# Substitutions in a nanobody against a PilZ domain protein

The target was a PilZ domain-containing protein from Gammaproteobacteria. Its binding site comprised an N-terminal loop running into a strand, neighbouring hydrophobic side chains, and a loop bearing serines and a glutamine.

Target sequence: MLGYDDKRNFFRMMLNSPCELTVHDDESTRSIPAVCKDISATGMSFEVEEESVEIGTRVDVAIESTSSQIPSLNAKAKVVRCDSSTDSSCIIGVEISEMN

Starting nanobody: QVQLVESGGGLVQAGGSLRLSCAASGRTSSIKLIGWYRQAPGKQRELVAAITSEGIMMYGDFVKGRFTISRGNAKNTVYLQMNSLSVEDTAVYYCAALLRVDYLRLRIDIDEIDYWGQGTQVTVSS

Folding the sequences together gives this model.
Amino acid sequence: MLGYDDKRNFFRMMLNSPCELTVHDDESTRSIPAVCKDISATGMSFEVEEESVEIGTRVDVAIESTSSQIPSLNAKAKVVRCDSSTDSSCIIGVEISEMN
Amino acid sequence: QVQLVESGGGLVQAGGSLRLSCAASGRTSSIKLIGWYRQAPGKQRELVAAITSEGIMMYGDFVKGRFTISRGNAKNTVYLQMNSLSVEDTAVYYCAALLRVDYLRLRIDIDEIDYWGQGTQVTVSS
Repeated sequence: MLGYDDKRNFFRMMLNSPCELTVHDDESTRSIPAVCKDISATGMSFEVEEESVEIGTRVDVAIESTSSQIPSLNAKAKVVRCDSSTDSSCIIGVEISEMN
Repeated sequence: QVQLVESGGGLVQAGGSLRLSCAASGRTSSIKLIGWYRQAPGKQRELVAAITSEGIMMYGDFVKGRFTISRGNAKNTVYLQMNSLSVEDTAVYYCAALLRVDYLRLRIDIDEIDYWGQGTQVTVSS
């Protein structure tokens, strides 16, 4: 099927940039430091210093750019994947709902 | 005003590795992004990998960690290390360069590319 999938020209950008996640736990929030590993049109991944983050958790992302080529990013997202990295950290994948 | 010359293509067995090189010449100081696209027979050209003038790396989703883009010391040469090759990687690989990039879209369409190389054939046999 020609032309039905226009994602061939989308890319995943490898950032490895320090960032801040605001994690929403029901009626409370917490800000945690993280490393944004990569970003694509539909998702991002982060390494966080927590054993795990519950799938479905909503997060706000703030990344200050250190590059003259990439603007600072703010996004709203939801955790869809959590993979252990070390005993005290995990790599989470999030699905982006808003980005600007 | 910019010429791109690919090298390193050839025949390789599945599971093998291959390293492509792209040498840029001419007015290269204006290049903001340089990278690789590929085109298999009967398919559209697709992004493989790219690297910005500041060293930020980008990959198409199908790469899944198998390929690594890098820049040489002189910054006018870009390499694509391809590992764990399969028959689906058989294609002509084109070096591409952009003078301006809008990173907010997280995509680069082929008609936005400012310069193309001639292409180098990669053939993966089973």

All structures and binding effects were predicted from modelled interfaces, not measured. Numbering is sequential along each chain rather than by an antibody scheme, and residues belong to the nanobody unless marked as the target's.

Initially, the binding loops CDR2 and CDR3 made backbone hydrogen bonds along target residues N9 to M14. Each mutant was built on and compared with the incumbent, the best design so far, which only an improvement could replace.

## M58L

With the starting design as the baseline, M58L raised predicted affinity. In CDR2, both methionine and leucine lay against target F11 and M13. Leucine is less flexible and may have filled this hydrophobic space at a smaller entropic cost. Elsewhere, Q44 met target R8, while R107 lost its salt bridge to target D6. M58L was carried forward.

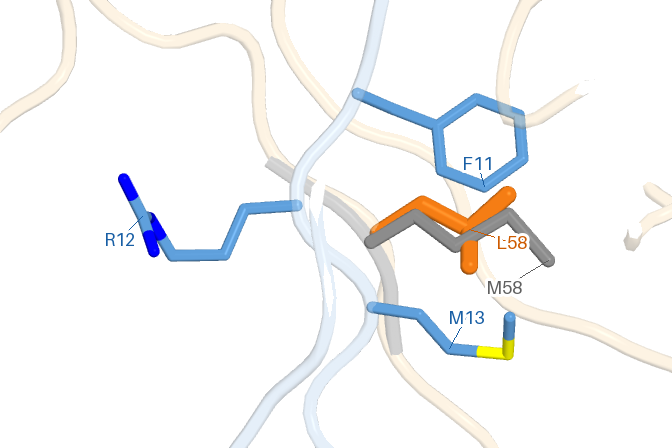
M58L beside target F11, R12 and M13, with the old side chain gray, the new one orange and target residues blue. In every panel, a dashed line is a polar contact in that particular model; a bond that most other predictions lack is treated as absent in the text.

## I108L

The prediction for I108L was a steep decline from the incumbent. I108, in CDR3, had paired its backbone with target N9 and rested against target F11. The mutant could not be placed reliably. Since these side chains are isomers, isoleucine's shape or its preference for an extended backbone probably mattered.

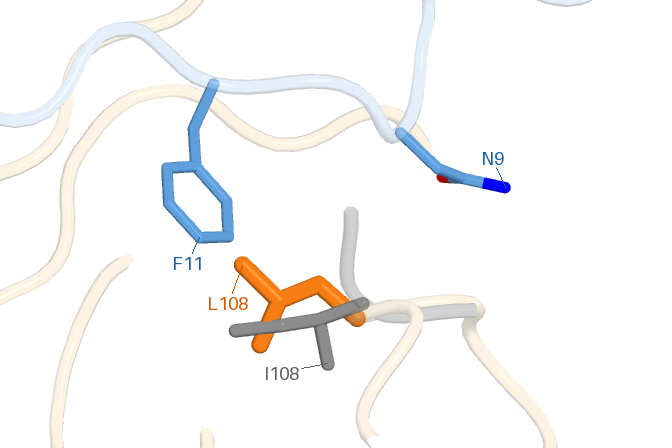
I108L overlaid on the incumbent's pose, with target N9 and F11.

## L106F and R107Y

For L106F with R107Y, binding was expected to be much stronger than the incumbent's. In CDR3, F106 kept leucine's backbone bond to target F11 and its contacts with target F11, I39 and S40, while also reaching target M13, A41 and M99. Y107 retained arginine's contact with target F10 and added target R8, which Q44 and E46 released.

Fuller occupation of a largely hydrophobic pocket was a plausible reason, though neither substitution was tested alone. Both were kept.

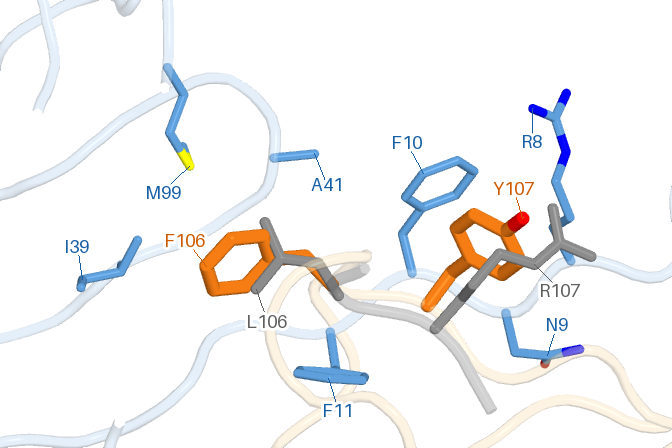
L106F and R107Y among target R8, F10, F11, I39, A41 and M99.

## M57L

When M57L was introduced, predicted binding held about steady. Either CDR2 residue touched target M14 and shared a backbone hydrogen bond with it, an interaction that needs no particular side chain. The incumbent kept M57.

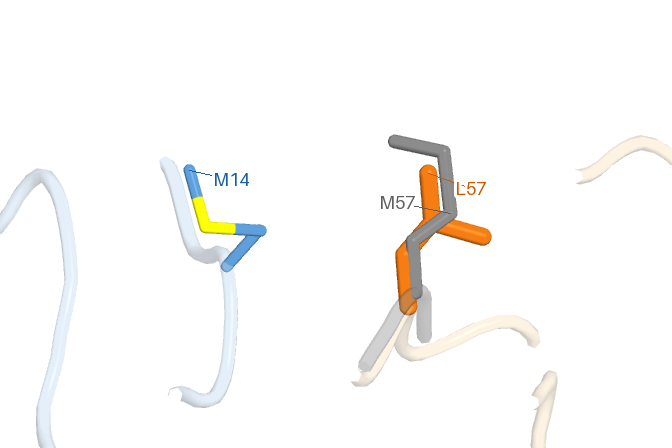
M57L beside target M14.

## Y59F, F106M and D111S

Together, Y59F, F106M and D111S were predicted to be highly detrimental to binding, and no dependable complex emerged. The substitutions removed a hydroxyl from the CDR2 residue beside target M14, the ring from the pocket, and a CDR3 charge that had formed a salt bridge with target K7. Any of these could have contributed.

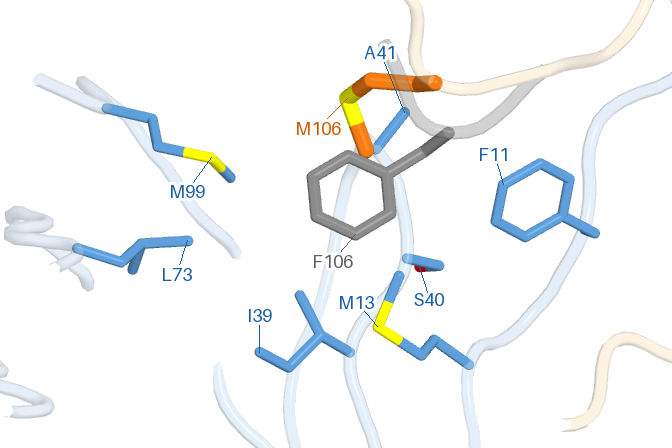
F106M overlaid on the incumbent's pose, near target F11, M13, I39 and M99.

## M57W and Y59D

Under M57W and Y59D, computed affinity moved downward. Both positions still touched target M14 and kept their backbone bonds to target M14 and R12, respectively. T52 and E54 even gained hydrogen bonds to the target's S67–Q69 loop, so the contacts did not explain the decline.

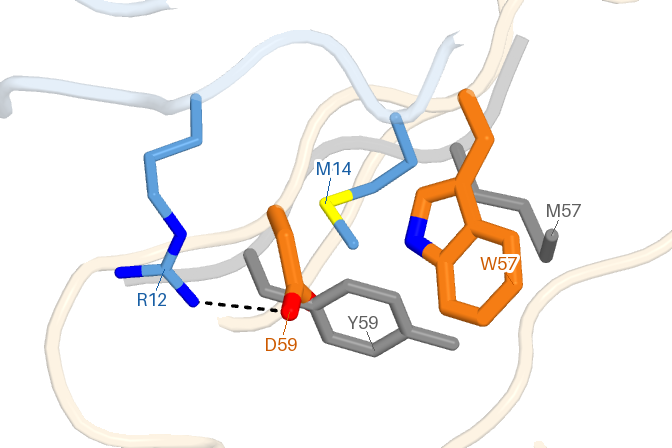
M57W and Y59D beside target R12 and M14.

## Y59H

Y59H left predicted affinity near the incumbent's baseline. Like tyrosine, histidine paired its backbone with target R12 and leaned on target M14, suggesting that a smaller ring could serve here. New hydrogen bonds from T52, S53 and E54 brought no evident advantage, and Y59 stayed.

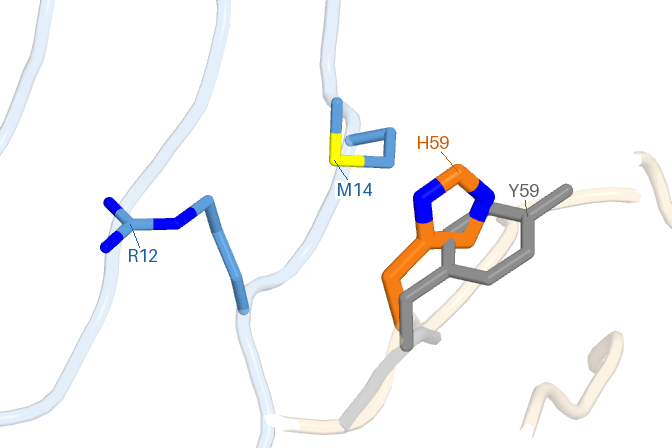
Y59H beside target R12 and M14.

## L58D, F106L and D111T

The forecast for L58D, F106L and D111T was a large drop in affinity, with no trustworthy binding geometry. Aspartate put a charge where leucine had met target F11 and M13, and shielding a charge from water is costly. However, the mutant also gave up the F106 ring and the acidic partner of target K7, leaving the cause unresolved.

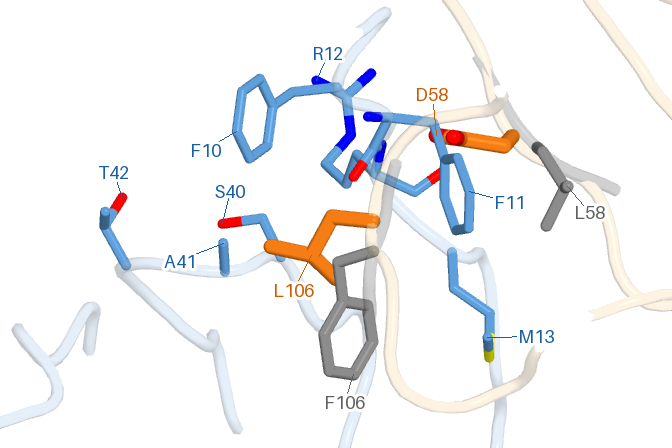
L58D and F106L overlaid on the incumbent's pose, near target F11, M13, S40 and A41.

## I56S

The I56S mutant was expected to bind far more weakly than the incumbent. I56, in CDR2, had rested against target M13, whereas the mutant's placement was uncertain. Small, polar serine presumably could not replace that hydrophobic cover.

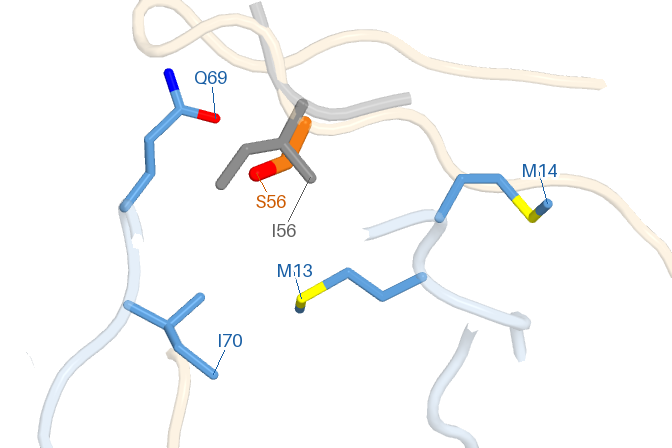
I56S overlaid on the incumbent's pose, with target M13, M14, Q69 and I70.

## L58W, F106W and I108S

When L58W, F106W and I108S were introduced, modelled binding declined sharply. All the replaced residues had touched target F11. The tryptophans may have crowded it while serine withdrew nonpolar contact, but there was no reliable structure to check this against.

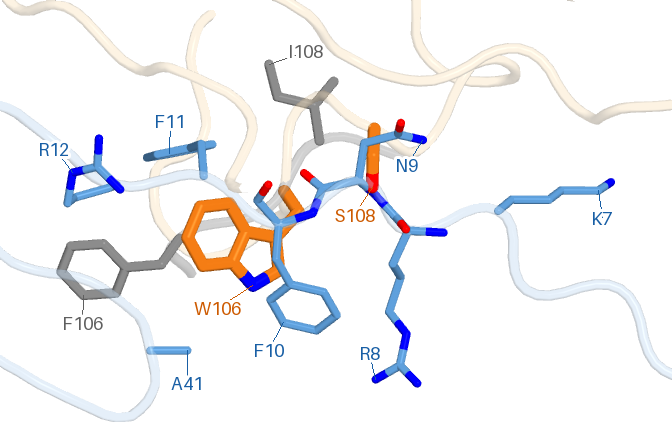
F106W and I108S overlaid on the incumbent's pose, near target N9, F10, F11 and A41.

## L58E, Y107E and I110W

Applied to the incumbent, L58E, Y107E and I110W were predicted to harm binding severely, and yielded no convincing arrangement. Glutamates replaced residues that had lain against target F11 and M13, and against target R8 and F10. In CDR3, I110 had touched target K7 and paired with its backbone. Charge beside hydrophobic residues was a possible cause, as was tryptophan's bulk.

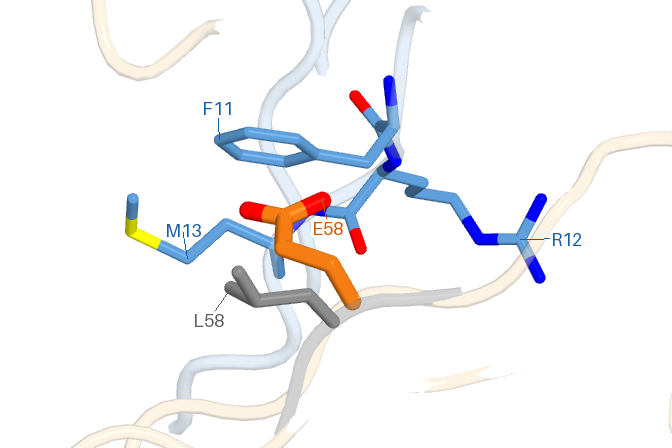
L58E overlaid on the incumbent's pose, with target F11, R12 and M13.

## E54D, D109T and I110L

Under E54D, D109T and I110L, predicted affinity moved upward. In CDR2, the shorter D54 exchanged glutamate's contacts with target Q69 for a hydrogen bond to target S67, while K32, S53 and Y103 made new contacts with target Q69. In CDR3, T109 settled against target R8, which aspartate had only grazed.

Meanwhile, L110 lost the backbone bond to target K7, and L58 lost contact with target M13. The gains apparently outweighed these losses, though no single substitution could be credited. All three entered the incumbent.

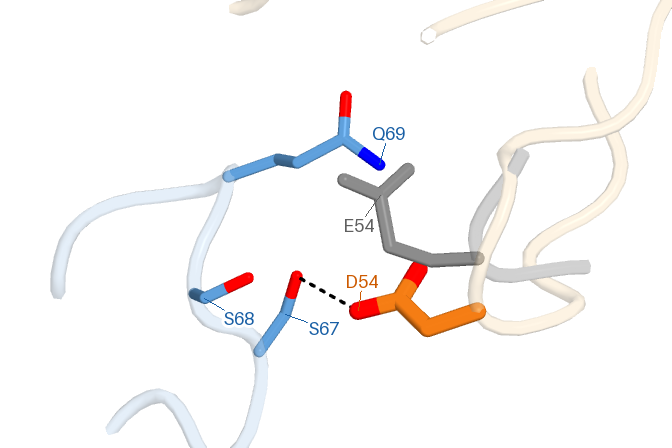
E54D beside target S67, S68 and Q69.

## S53I and F106L

Relative to the new incumbent, S53I with F106L greatly lowered computed affinity. In CDR2, serine's hydrogen bond to target Q69 gave way to packing and a bond from isoleucine's backbone, and K32 lost touch with that glutamine. L106 kept its backbone pairing but fell short of target A41 and M99. An underfilled pocket would fit the earlier L106F and R107Y result, although S53I may have shared the blame.

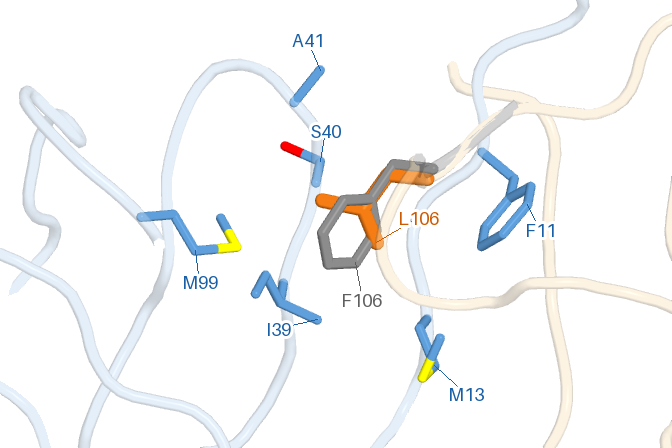
F106L among target F11, M13, I39, S40, A41 and M99.

## Y103L, R105T and F106L

The prediction for Y103L, R105T and F106L, all in CDR3, was a decline from the incumbent. L103 kept contact with target M13 and I70 and gained target F11, but lost target Q69. R105 had only brushed target F10, and threonine made no consistent contact. L106 retained its backbone bond but no longer packed against target F11, A41 or M99, again making the pocket a suspect.

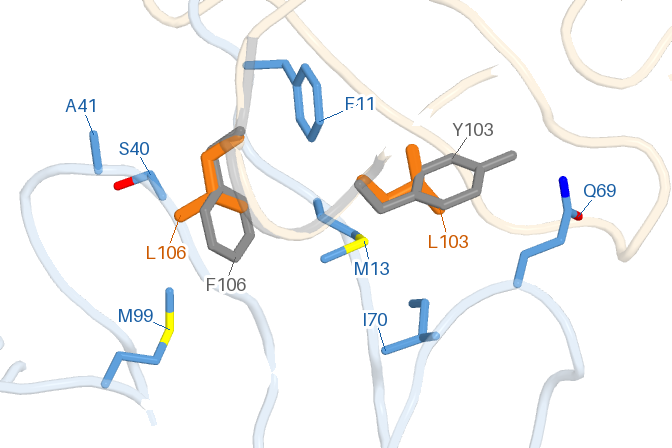
Y103L and F106L among target F11, M13, A41, Q69, I70 and M99.

## I108Y

For I108Y, expected binding was much weaker than the incumbent's. Isoleucine had held target N9 by the backbone and target F11 by the side chain; with tyrosine, the modelled complex was unreliable. Like leucine, tyrosine lacks branching at the β-carbon, supporting the inference that this position needed a specific shape.

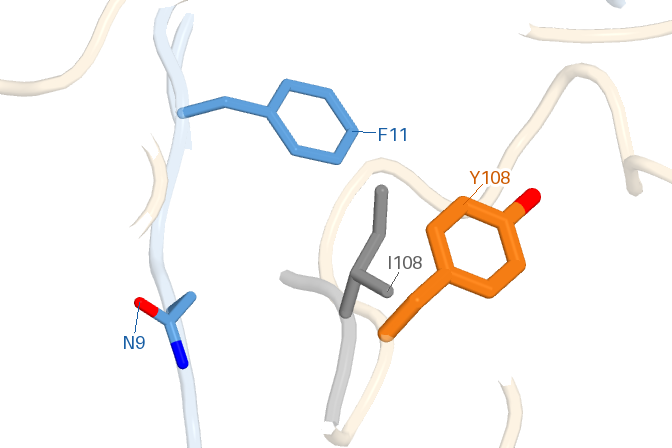
I108Y overlaid on the incumbent's pose, with target N9 and F11.

## K32E, D54E and Y103L

When K32E, D54E and Y103L were introduced, predicted binding stayed roughly level. In CDR1, E32 only skimmed target Q69, against which lysine had packed, and L103 again traded target Q69 for target F11. E54 kept the hydrogen bond to target S67, added bonds to target S68 and touched target Q69. These shifts may have cancelled, or each may have mattered little. None was kept.

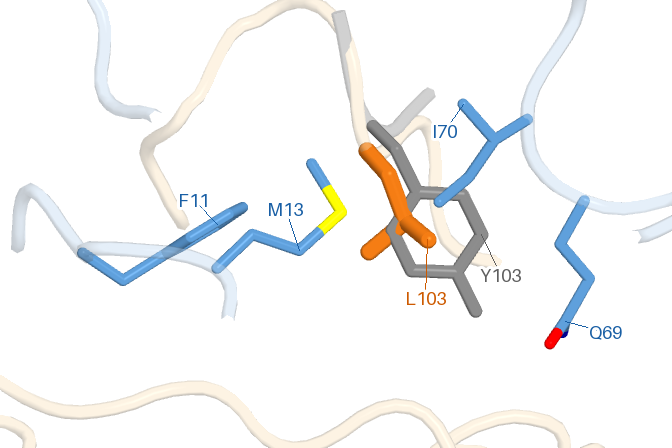
Y103L beside target F11, M13, Q69 and I70.

## The final design and the target's preferences

The best design carried E54D, M58L, L106F, R107Y, D109T and I110L. Its interface was modelled with confidence, and its predicted binding was far stronger than the starting nanobody's.

Final nanobody: QVQLVESGGGLVQAGGSLRLSCAASGRTSSIKLIGWYRQAPGKQRELVAAITSDGIMLYGDFVKGRFTISRGNAKNTVYLQMNSLSVEDTAVYYCAALLRVDYLRFYITLDEIDYWGQGTQVTVSS

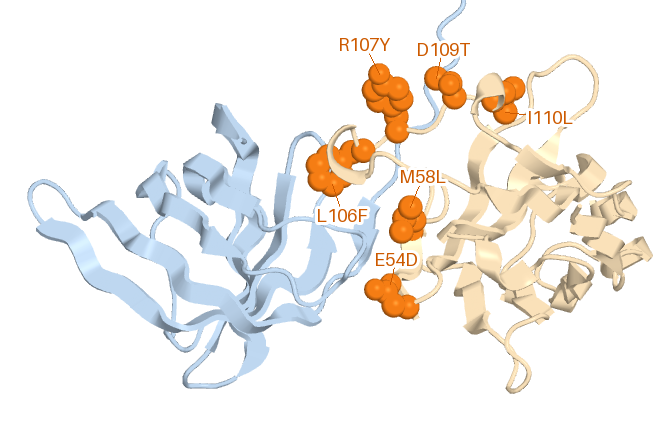
The final complex, with the target pale blue, the nanobody pale orange and side chains that differ from the start as orange spheres.

The predictions favored backbone pairing from positions 57, 59, 106 and 108 to target M14, R12, F11 and N9, respectively, with well-fitted hydrophobic side chains around target F11 and M13. Single substitutions supported isoleucine at 56 and 108 and leucine at 58. Combined substitutions pointed to phenylalanine at 106, reaching target A41 and M99, with tyrosine at 107 against target R8 and F10.

Hydrogen-bonding side chains at 53 and 54 appeared to suit the target's S67–Q69 loop. There was some latitude beside target M14, where leucine at 57 or histidine at 59 was tolerated, though M57W with Y59D was disfavored.

The predictions argued most directly against serine at 56 and leucine or tyrosine at 108. Less certainly, because other substitutions accompanied them, they also discouraged acidic or very bulky residues at 58 and any tested replacement of F106.